Researcher: The target is the YfcL protein from Alteromonadaceae: MQHQDTQQNQEPHQAFEALVDTIQNKFDGVVEHGTDQELFIAGYLSGHFSLVVSQCQLQGEETAAALNTQMLASLDKAFADGELEEPDQQQVKAFWAACIQ

The starting binder is a 72-residue minibinder: DEEEDEAEEIVERMERLVERVARRLLDRIERRRRGRGDEEDWFRIQVLAHVIDYLFSKIPSRAERIIARERR

A model of the two together, with the target as the first chain:
């Protein structure tokens, strides 16, 4: 029988999913109360977030530390590529820092 | 009617922001079609597509809330 220990696999997965849900709710809160600029910043982060979450799951690294590290790497590469003006970069990083705490 | 003008302005502004992201997405796609792209371009294409999807999903809802708020 190759039945995995469901209890151990569920606990890290469930904690990561709860973290992901918490962060997604923070992005969506901008729709209710944010400016157009804040909505753009949240949308930009949400795009990176969607892909990075999938990467963490595929790599089996479902932790806040892995998520943060890979998010910052993804954002830094995009910034080096000139995707955003510097004020937008600062706002993206500030918003992400608030989300991950 | 002022509420409709304000909502239309917001939609136009958000559409311009989405167009900037879409332009970068198209640049990445063209680089890959020409054989000049790499794995980073593919990842970036997926990121930008999700950004566009998110923004389009929220623009109509935000405009509706602004109109409703102004009518109260």
């Amino acid at each position: 029988m190759q039945h995995q220990d469901t209890q151990q696999n569920q606990e890290p997965h469930q904690a990561f999913e709860a973290l992901v849900d918490t962060i997604q709710n923070k992005f969506d809160g901008v729709v209710e109360h944010g400016t157009d600029q804040e909505l753009f910043i949240a949308g930009y982060l949400s795009g990176h977030f969607s892909l990075v979450v999938s990467q963490c799951q595929l790599q089996g690294e479902e932790t806040a530390a892995a998520l943060n590290t890979q998010m910052l790497a993804s954002l830094d590469k995009a910034f080096a590529d000139g995707e955003l003006e510097e004020p937008d970069q600062q706002q993206v990083k500030a918003f992400w820092a608030a989300c991950i705490q | 009617d002022e509420e409709e003008d304000e909502a239309e302005e917001i939609v136009e502004r958000m559409e311009r922001l989405v167009e900037r992201v879409a332009r970068r997405l198209l640049d990445r796609i063209e680089r890959r079609r020409r054989g000049r792209g790499d794995e980073e371009d593919w990842f970036r294409i997926q990121v930008l597509a999700h950004v566009i999807d998110y923004l389009f999903s929220k623009i109509p809802s935000r405009a509706e809330r602004i109109i409703a708020r102004e009518r109260r």

What is the site like?

Modeller: It is mostly helical. Target Phe40, Gly43, Tyr44 and Gly47 run along its middle, flanked by acidic residues such as Asp28, Asp36, Asp81 and Glu83. The starting binder has no reliable placement on the target. All structures and outcomes here are computed, with no experiment behind them.

Researcher: Take R13Q in the binder's first helix, with R44Q and V51M in its second. None of the old residues has a defined contact. Would you expect these changes to help engagement?

Modeller: Yes, the predicted gain is large, and this variant becomes the current lead. Gln13 hydrogen-bonds to target Asp36 and the Gly34 backbone, Gln44 bonds to target Tyr44, and Met51 rests on target Phe40, Gly43 and Tyr44. Longer reach and better polar pairing may both contribute.

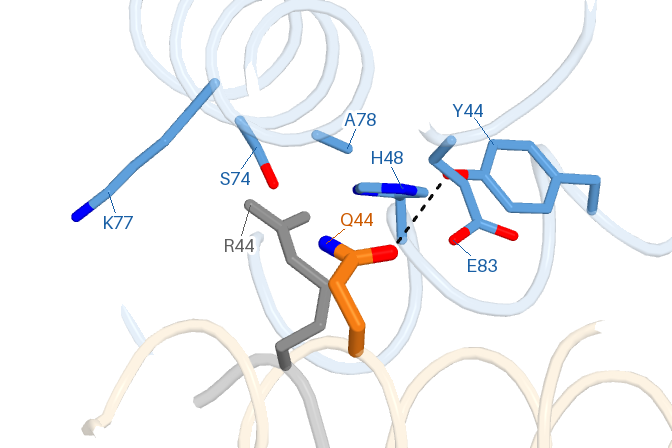
R44Q near target Tyr44 and Ala78, with the old side chain gray, the new one orange and target residues blue. The close-ups each come from a single predicted structure, whose polar contacts are dashed; some don't hold up in repeat predictions, and the text doesn't count them.

Researcher: Would E40L and F43A loosen the hold? Binder Glu40 forms a salt bridge with target Lys77, and binder Phe43 leans on target Leu51.

Modeller: Yes, the predicted hold loosens, so the lead stays. Leu40 finds no lasting partner, Ala43 only grazes Leu51, and binder Gln13 and Arg16 lose their bonds to target Asp36. Removing the acid beside Lys77 may be part of the cost.

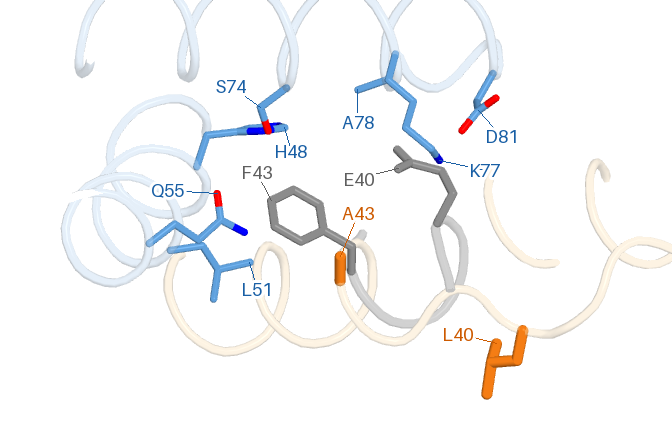
F43A and E40L near target Leu51 and Lys77.

Researcher: Are Q13R, Q44N and Y54F favourable or unfavourable? The binder's glutamines bond to target Asp36 and Tyr44, while its Tyr54 covers target Val31, Gly43 and Ser46 and hydrogen-bonds to Asp28.

Modeller: Strongly unfavourable in the prediction, with no dependable placement left. Phenylalanine lacks tyrosine's hydrogen-bonding hydroxyl, but both glutamines change too, so the cause is not isolated.

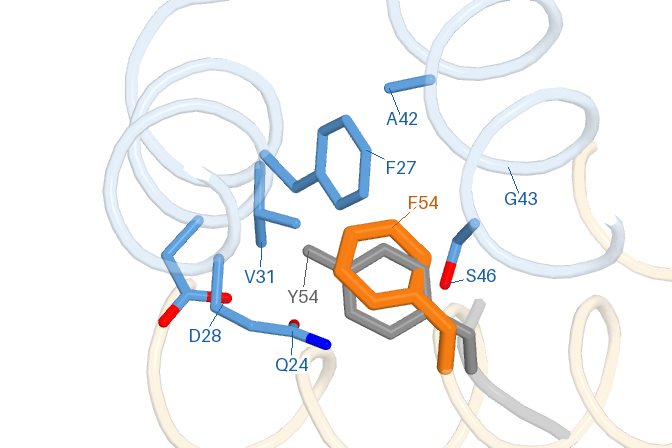
Y54F near target Phe27, Asp28 and Val31.

Researcher: Should R16N, R31K and Y54M help? Binder Arg16 pairs with target Asp36, Arg31 bonds to the target's Asp81 backbone, and Tyr54 bonds to target Asp28.

Modeller: No, they should hinder engagement severely, and the model cannot settle the binder. Asparagine drops a charge and methionine drops both ring and hydroxyl, so either could be responsible.

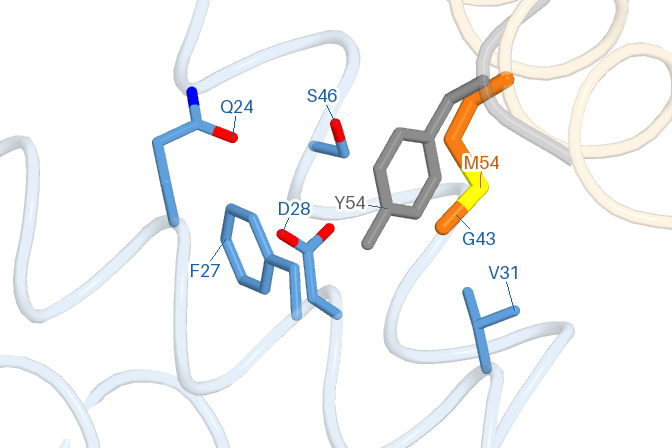
Y54M near target Asp28, Val31 and Ser46.

Researcher: Do M51Q, Y54I and R62M loosen the hold? Binder Met51 and Tyr54 lie over target Gly43, and Arg62 bonds to the target's Glu32 backbone.

Modeller: Yes, the predicted loss is large, and no clear complex emerges. Position 54 again loses its hydrogen-bonding ring, a plausible cause, though not a separable one.

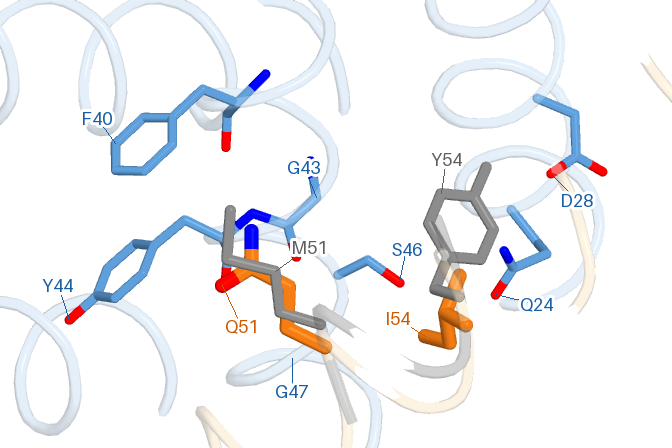
Y54I and M51Q laid onto the earlier pose, near target Asp28, Phe40 and Gly43.

Researcher: How do you rate V21I, M51F and L55A? Binder Val21 and Met51 touch target Phe40, and Leu55 touches target Leu39.

Modeller: Very unfavourable, as modelled, and the binder's position becomes uncertain. All three stay hydrophobic, so shape may be the issue: extra bulk could crowd Phe40, while alanine could leave a gap by Leu39.

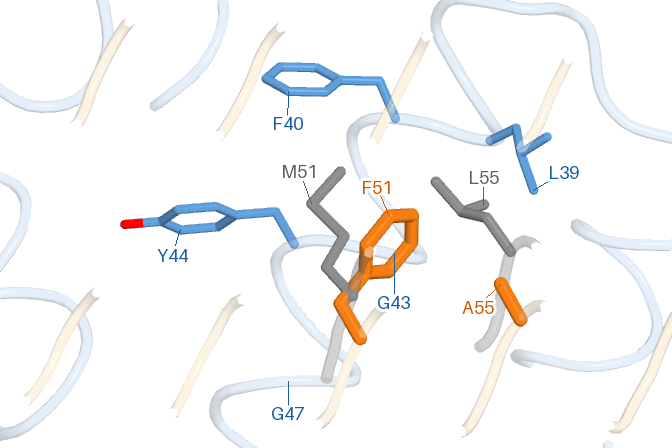
M51F and L55A near target Leu39, Phe40 and Tyr44.

Researcher: Would R24L and A49L help? Binder Arg24 forms a salt bridge with target Glu83, and Ala49 makes no persistent contact.

Modeller: Yes, they should help, and both carry into the new lead. Leu24 settles against target Phe40, while binder Gln44 picks up hydrogen bonds to target His48 and Glu83. Covering the aromatic ring may be worth more than the salt bridge. Leu49 stays off the target, so any effect would be indirect.

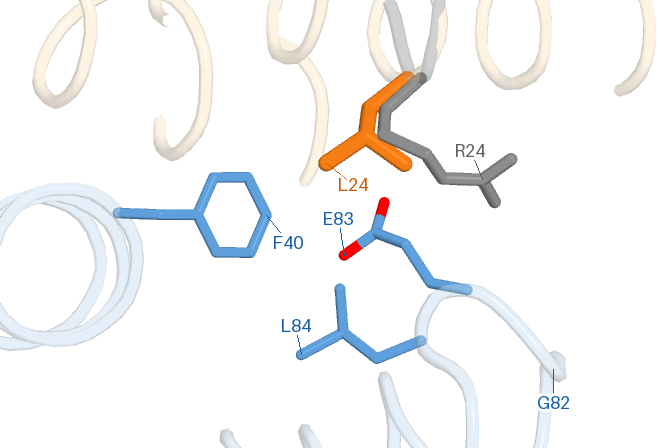
R24L near target Phe40, Glu83 and Leu84.

Researcher: Would R20L, L24D and H50Q loosen the hold? Binder Arg20 engages target Gln37, Phe40 and Asp88, Leu24 touches Phe40, and His50 meets target Ser50 and Leu51.

Modeller: Yes, sharply, with no trustworthy arrangement predicted. Likely costs are losing Arg20's polar bonds and putting an acid beside Phe40, close to the target's own Glu83.

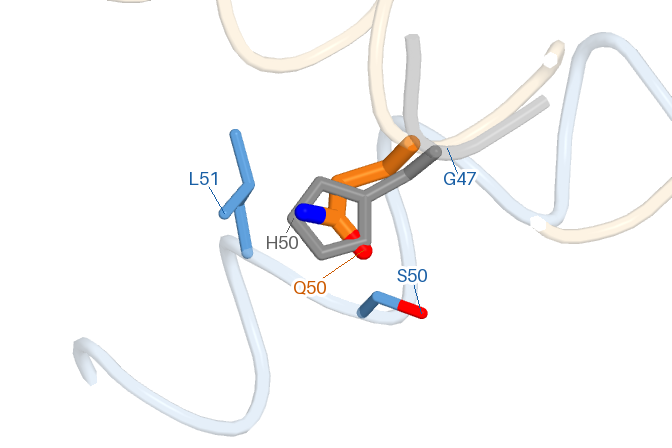
H50Q near target Gly47, Ser50 and Leu51.

Researcher: Are R16H, R31Y and I59Y favourable? Binder Arg16 and Arg31 form salt bridges with target Asp36 and Asp81 respectively, and Ile59 touches target Leu39.

Modeller: They are predicted to be unfavourable. Tyr31 hydrogen-bonds to Asp81 and Tyr59 still meets Leu39, but His16 loses touch, and binder Gln13 loses its hydrogen bonds. Weaker pairing with the target's acids is a reasonable explanation.

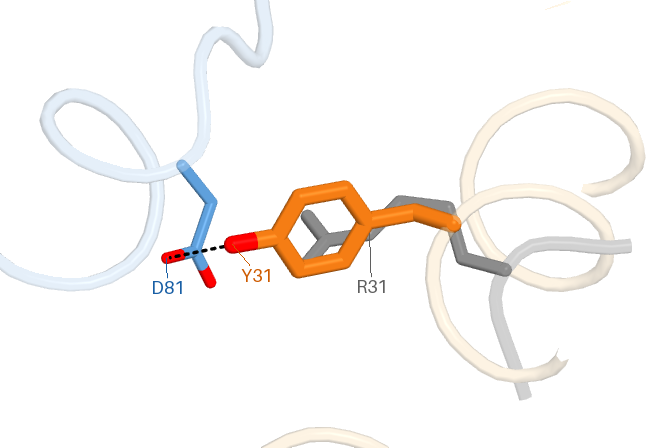
R31Y beside target Asp81.

Researcher: Should V47A, H50N and Y54W help engagement? Binder Val47 touches target Gly47, His48 and Leu51, His50 touches target Ser50 and Leu51, and Tyr54 bonds to target Asp28.

Modeller: Yes, predicted engagement improves, and this becomes the current lead. Trp54 keeps a hydrogen bond to Asp28 and spreads across target Phe27, Val31, Leu39, Gly43 and Ser46. Asn50 bonds to Ser50, and Ala47 retains His48. A broader ring that still donates a hydrogen bond seems to suit this patch, although the three changes share the credit.

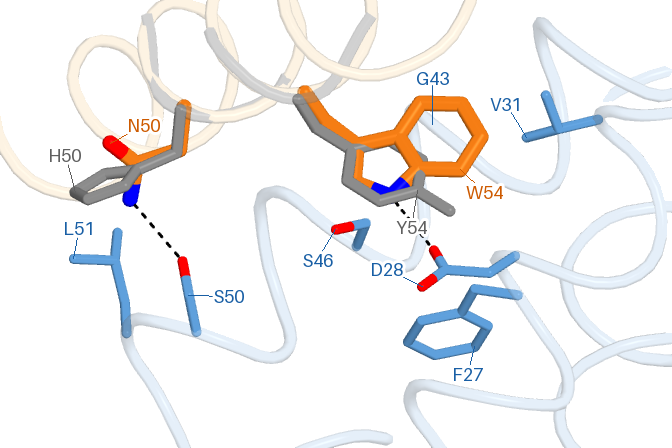
Y54W and H50N near target Phe27, Asp28, Val31 and Ser50.

Researcher: Do L48E, K58R and R69A loosen it? Binder Leu48 rests on target Tyr44 and Glu83, while Lys58 and Arg69 pair with target Asp28 and Glu32 respectively.

Modeller: Yes, the modelled hold weakens. Arg58 preserves its salt bridge, but Ala69 makes none, and Glu48 sits close to Glu83. Repulsion and the lost charge pair probably add up.

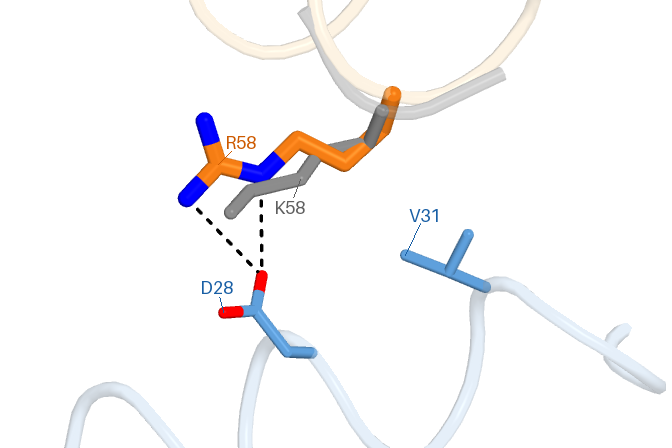
K58R near target Asp28 and Val31.

Researcher: What is the verdict on F43S and M51N? Binder Phe43 touches target Leu51, Gln55 and Ser74, and Met51 spans target Phe40, Gly43 and Tyr44.

Modeller: They look neutral in the prediction, so the lead stands. Ser43 makes only glancing contact and Asn51 keeps just Gly43. The contacts do not explain why so much lost packing costs so little.

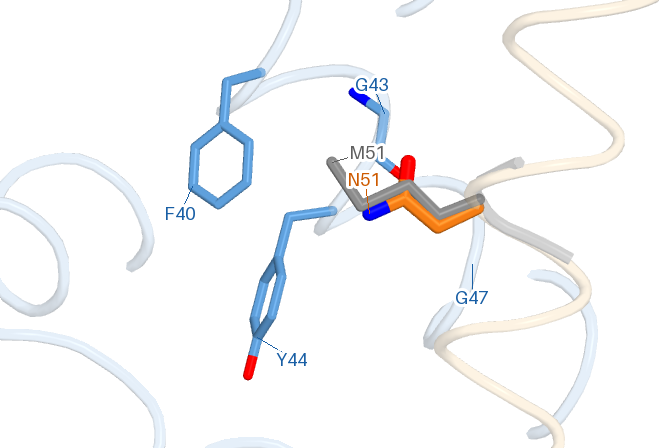
M51N near target Phe40, Gly43 and Tyr44.

Researcher: Would N50Y and L55Y help? Binder Asn50 bonds to target Ser50, and Leu55 only brushes target Leu39.

Modeller: No, predicted engagement seems unaffected. Tyr50 lies against target Gly47 and Ser50 without the hydrogen bond, while Tyr55 gains one to the Leu39 backbone. The gain and loss may cancel.

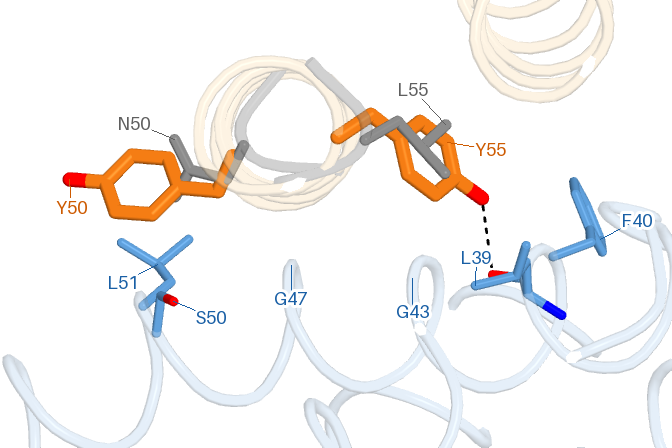
N50Y and L55Y near target Leu39, Gly43 and Ser50.

Researcher: Would R28A, M51Q and S57T loosen the hold? Binder Arg28 forms salt bridges with target Asp81 and Glu83, Met51 covers target Phe40 and Tyr44, and Ser57 has no regular partner.

Modeller: Yes, the predicted hold loosens and the binder sits differently. None of the new residues keeps a contact. Removing a charged anchor and central packing together may let it shift.

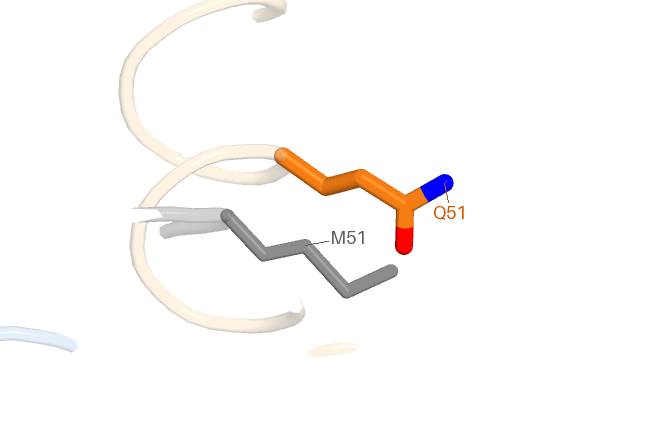
M51Q with the old binder laid onto the new pose, and no target residue close enough to draw.

Researcher: Are E4A, V11A and I59L favourable or unfavourable? Binder Glu4 and Val11 stay off the target, and Ile59 grazes target Leu39.

Modeller: Neither, by prediction. Leu59 meets Leu39 more fully, and the alanines remain outside the interface, which probably explains the lack of effect.

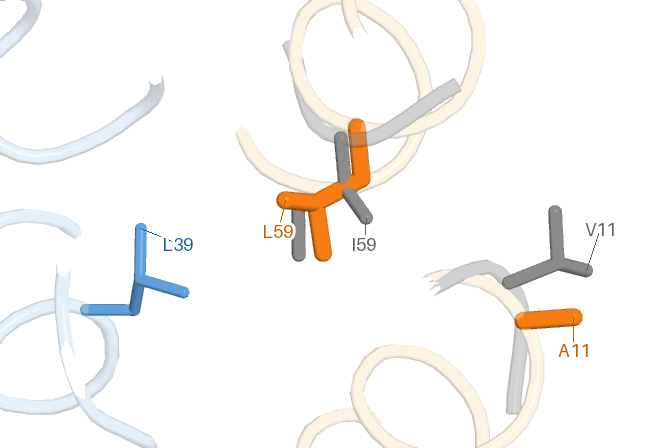
I59L and V11A, with target Leu39.

Researcher: Should R16G and E40L help? Binder Arg16 pairs with target Asp36, and Glu40 rests against target Lys77.

Modeller: No, they should hinder engagement. Neither replacement keeps a contact, and binder Gln13 again loses its hydrogen bonds. Glycine may also destabilise the helix. Both positions have featured in earlier setbacks, so either could matter.

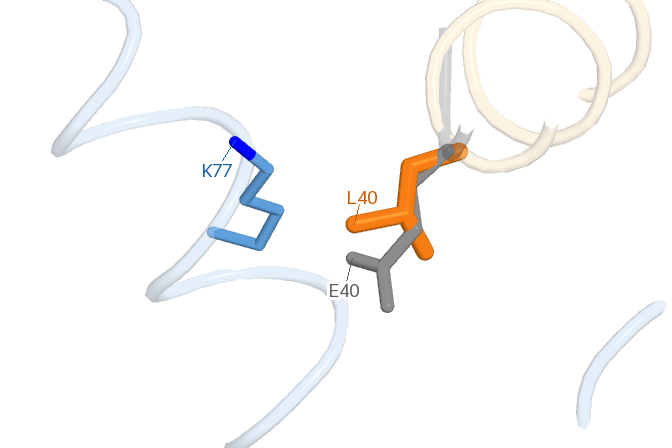
E40L beside target Lys77.

Researcher: Do R28A, M51Q and I59L loosen the hold? Binder Arg28 pairs with target Asp81 and Glu83, Met51 lies on target Phe40 and Tyr44, and Ile59 skims target Leu39.

Modeller: Yes, the predicted hold is far weaker, with no settled placement. I59L was tolerated before, so suspicion falls on R28A and M51Q together, though the contacts do not explain the steeper drop this time.

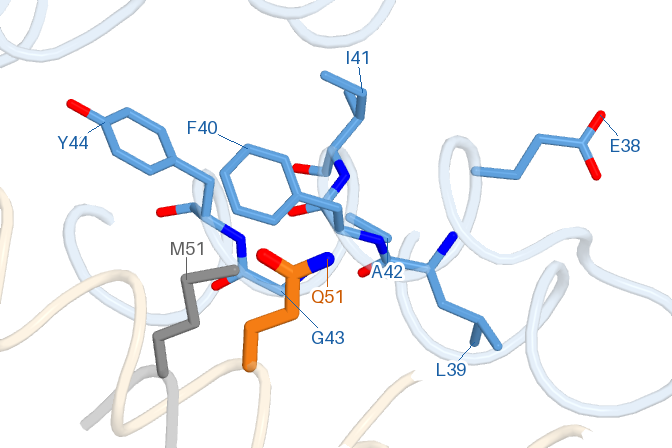
M51Q laid onto the earlier pose, near target Phe40, Gly43 and Tyr44.

Researcher: How do R28A, D38T and Q44A rate? Binder Arg28 pairs with target Asp81 and Glu83. Binder Asp38, in the loop, pairs with target Lys77 but lies near Asp81, and Gln44 bonds to the target's Ser74 backbone.

Modeller: The predicted effect is neutral. Both alanines only brush Glu83, and Thr38 loses contact. Binder Arg31 switches its salt bridge from Asp81 to Glu83, which, with less repulsion from position 38, may compensate.

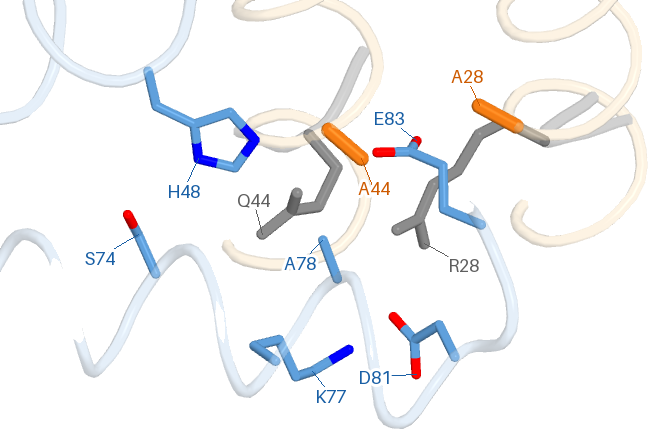
Q44A and R28A near target Ser74, Asp81 and Glu83.

Researcher: Would M51Q and A68E help? Binder Met51 covers target Phe40, Gly43 and Tyr44, while Ala68 has no lasting contact.

Modeller: No, engagement is predicted to stay about the same. Gln51 keeps Gly43 and Tyr44 and bonds to the Phe40 backbone, and Glu68 remains uninvolved. Glutamine thus appears tolerable here with binder Arg28 and Trp54 in place.

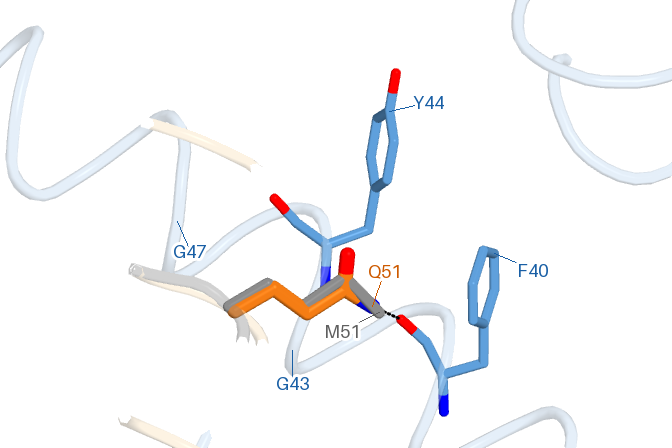
M51Q near target Phe40, Gly43 and Tyr44.

Researcher: Which design is best overall?

Modeller: The lead carrying R13Q, R24L, R44Q, V47A, A49L, H50N, V51M and Y54W. Its interface is confidently predicted and far better than the start's.

Its sequence is: DEEEDEAEEIVEQMERLVERVARLLLDRIERRRRGRGDEEDWFQIQALLNMIDWLFSKIPSRAERIIARERR

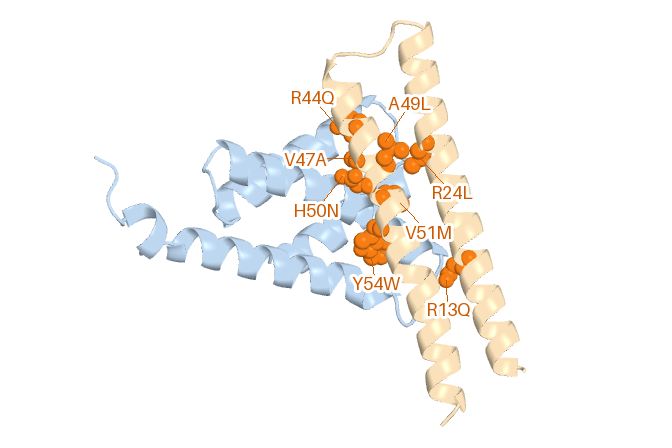
The final complex, with the target pale blue, the binder pale orange and side chains that differ from the start as orange spheres.

Researcher: What does this target want from a binder?

Modeller: The predictions favour a hydrophobic centre with polar partners around it. Binder position 54 prefers a ring that donates a hydrogen bond to target Asp28, with tryptophan in the best design. Binder Leu17, Val21, Leu24 and Met51 gather around target Phe40, and Leu48 covers target Tyr44.

At the rim, they favour binder Gln13 and Arg16 facing target Asp36, Arg20 facing Asp88, Arg28 and Arg31 facing Asp81, Lys58 facing Asp28, Arg65 and Arg69 facing Glu32, and Glu40 beside Lys77.

They argue against acids at binder positions 24 and 48, replacing Arg16 or Glu40, and removing Arg28 and Met51 together. Positions 43, 44, 50 and 51 each tolerate some substitution. Since every variant combines changes, these preferences for individual positions remain inferences.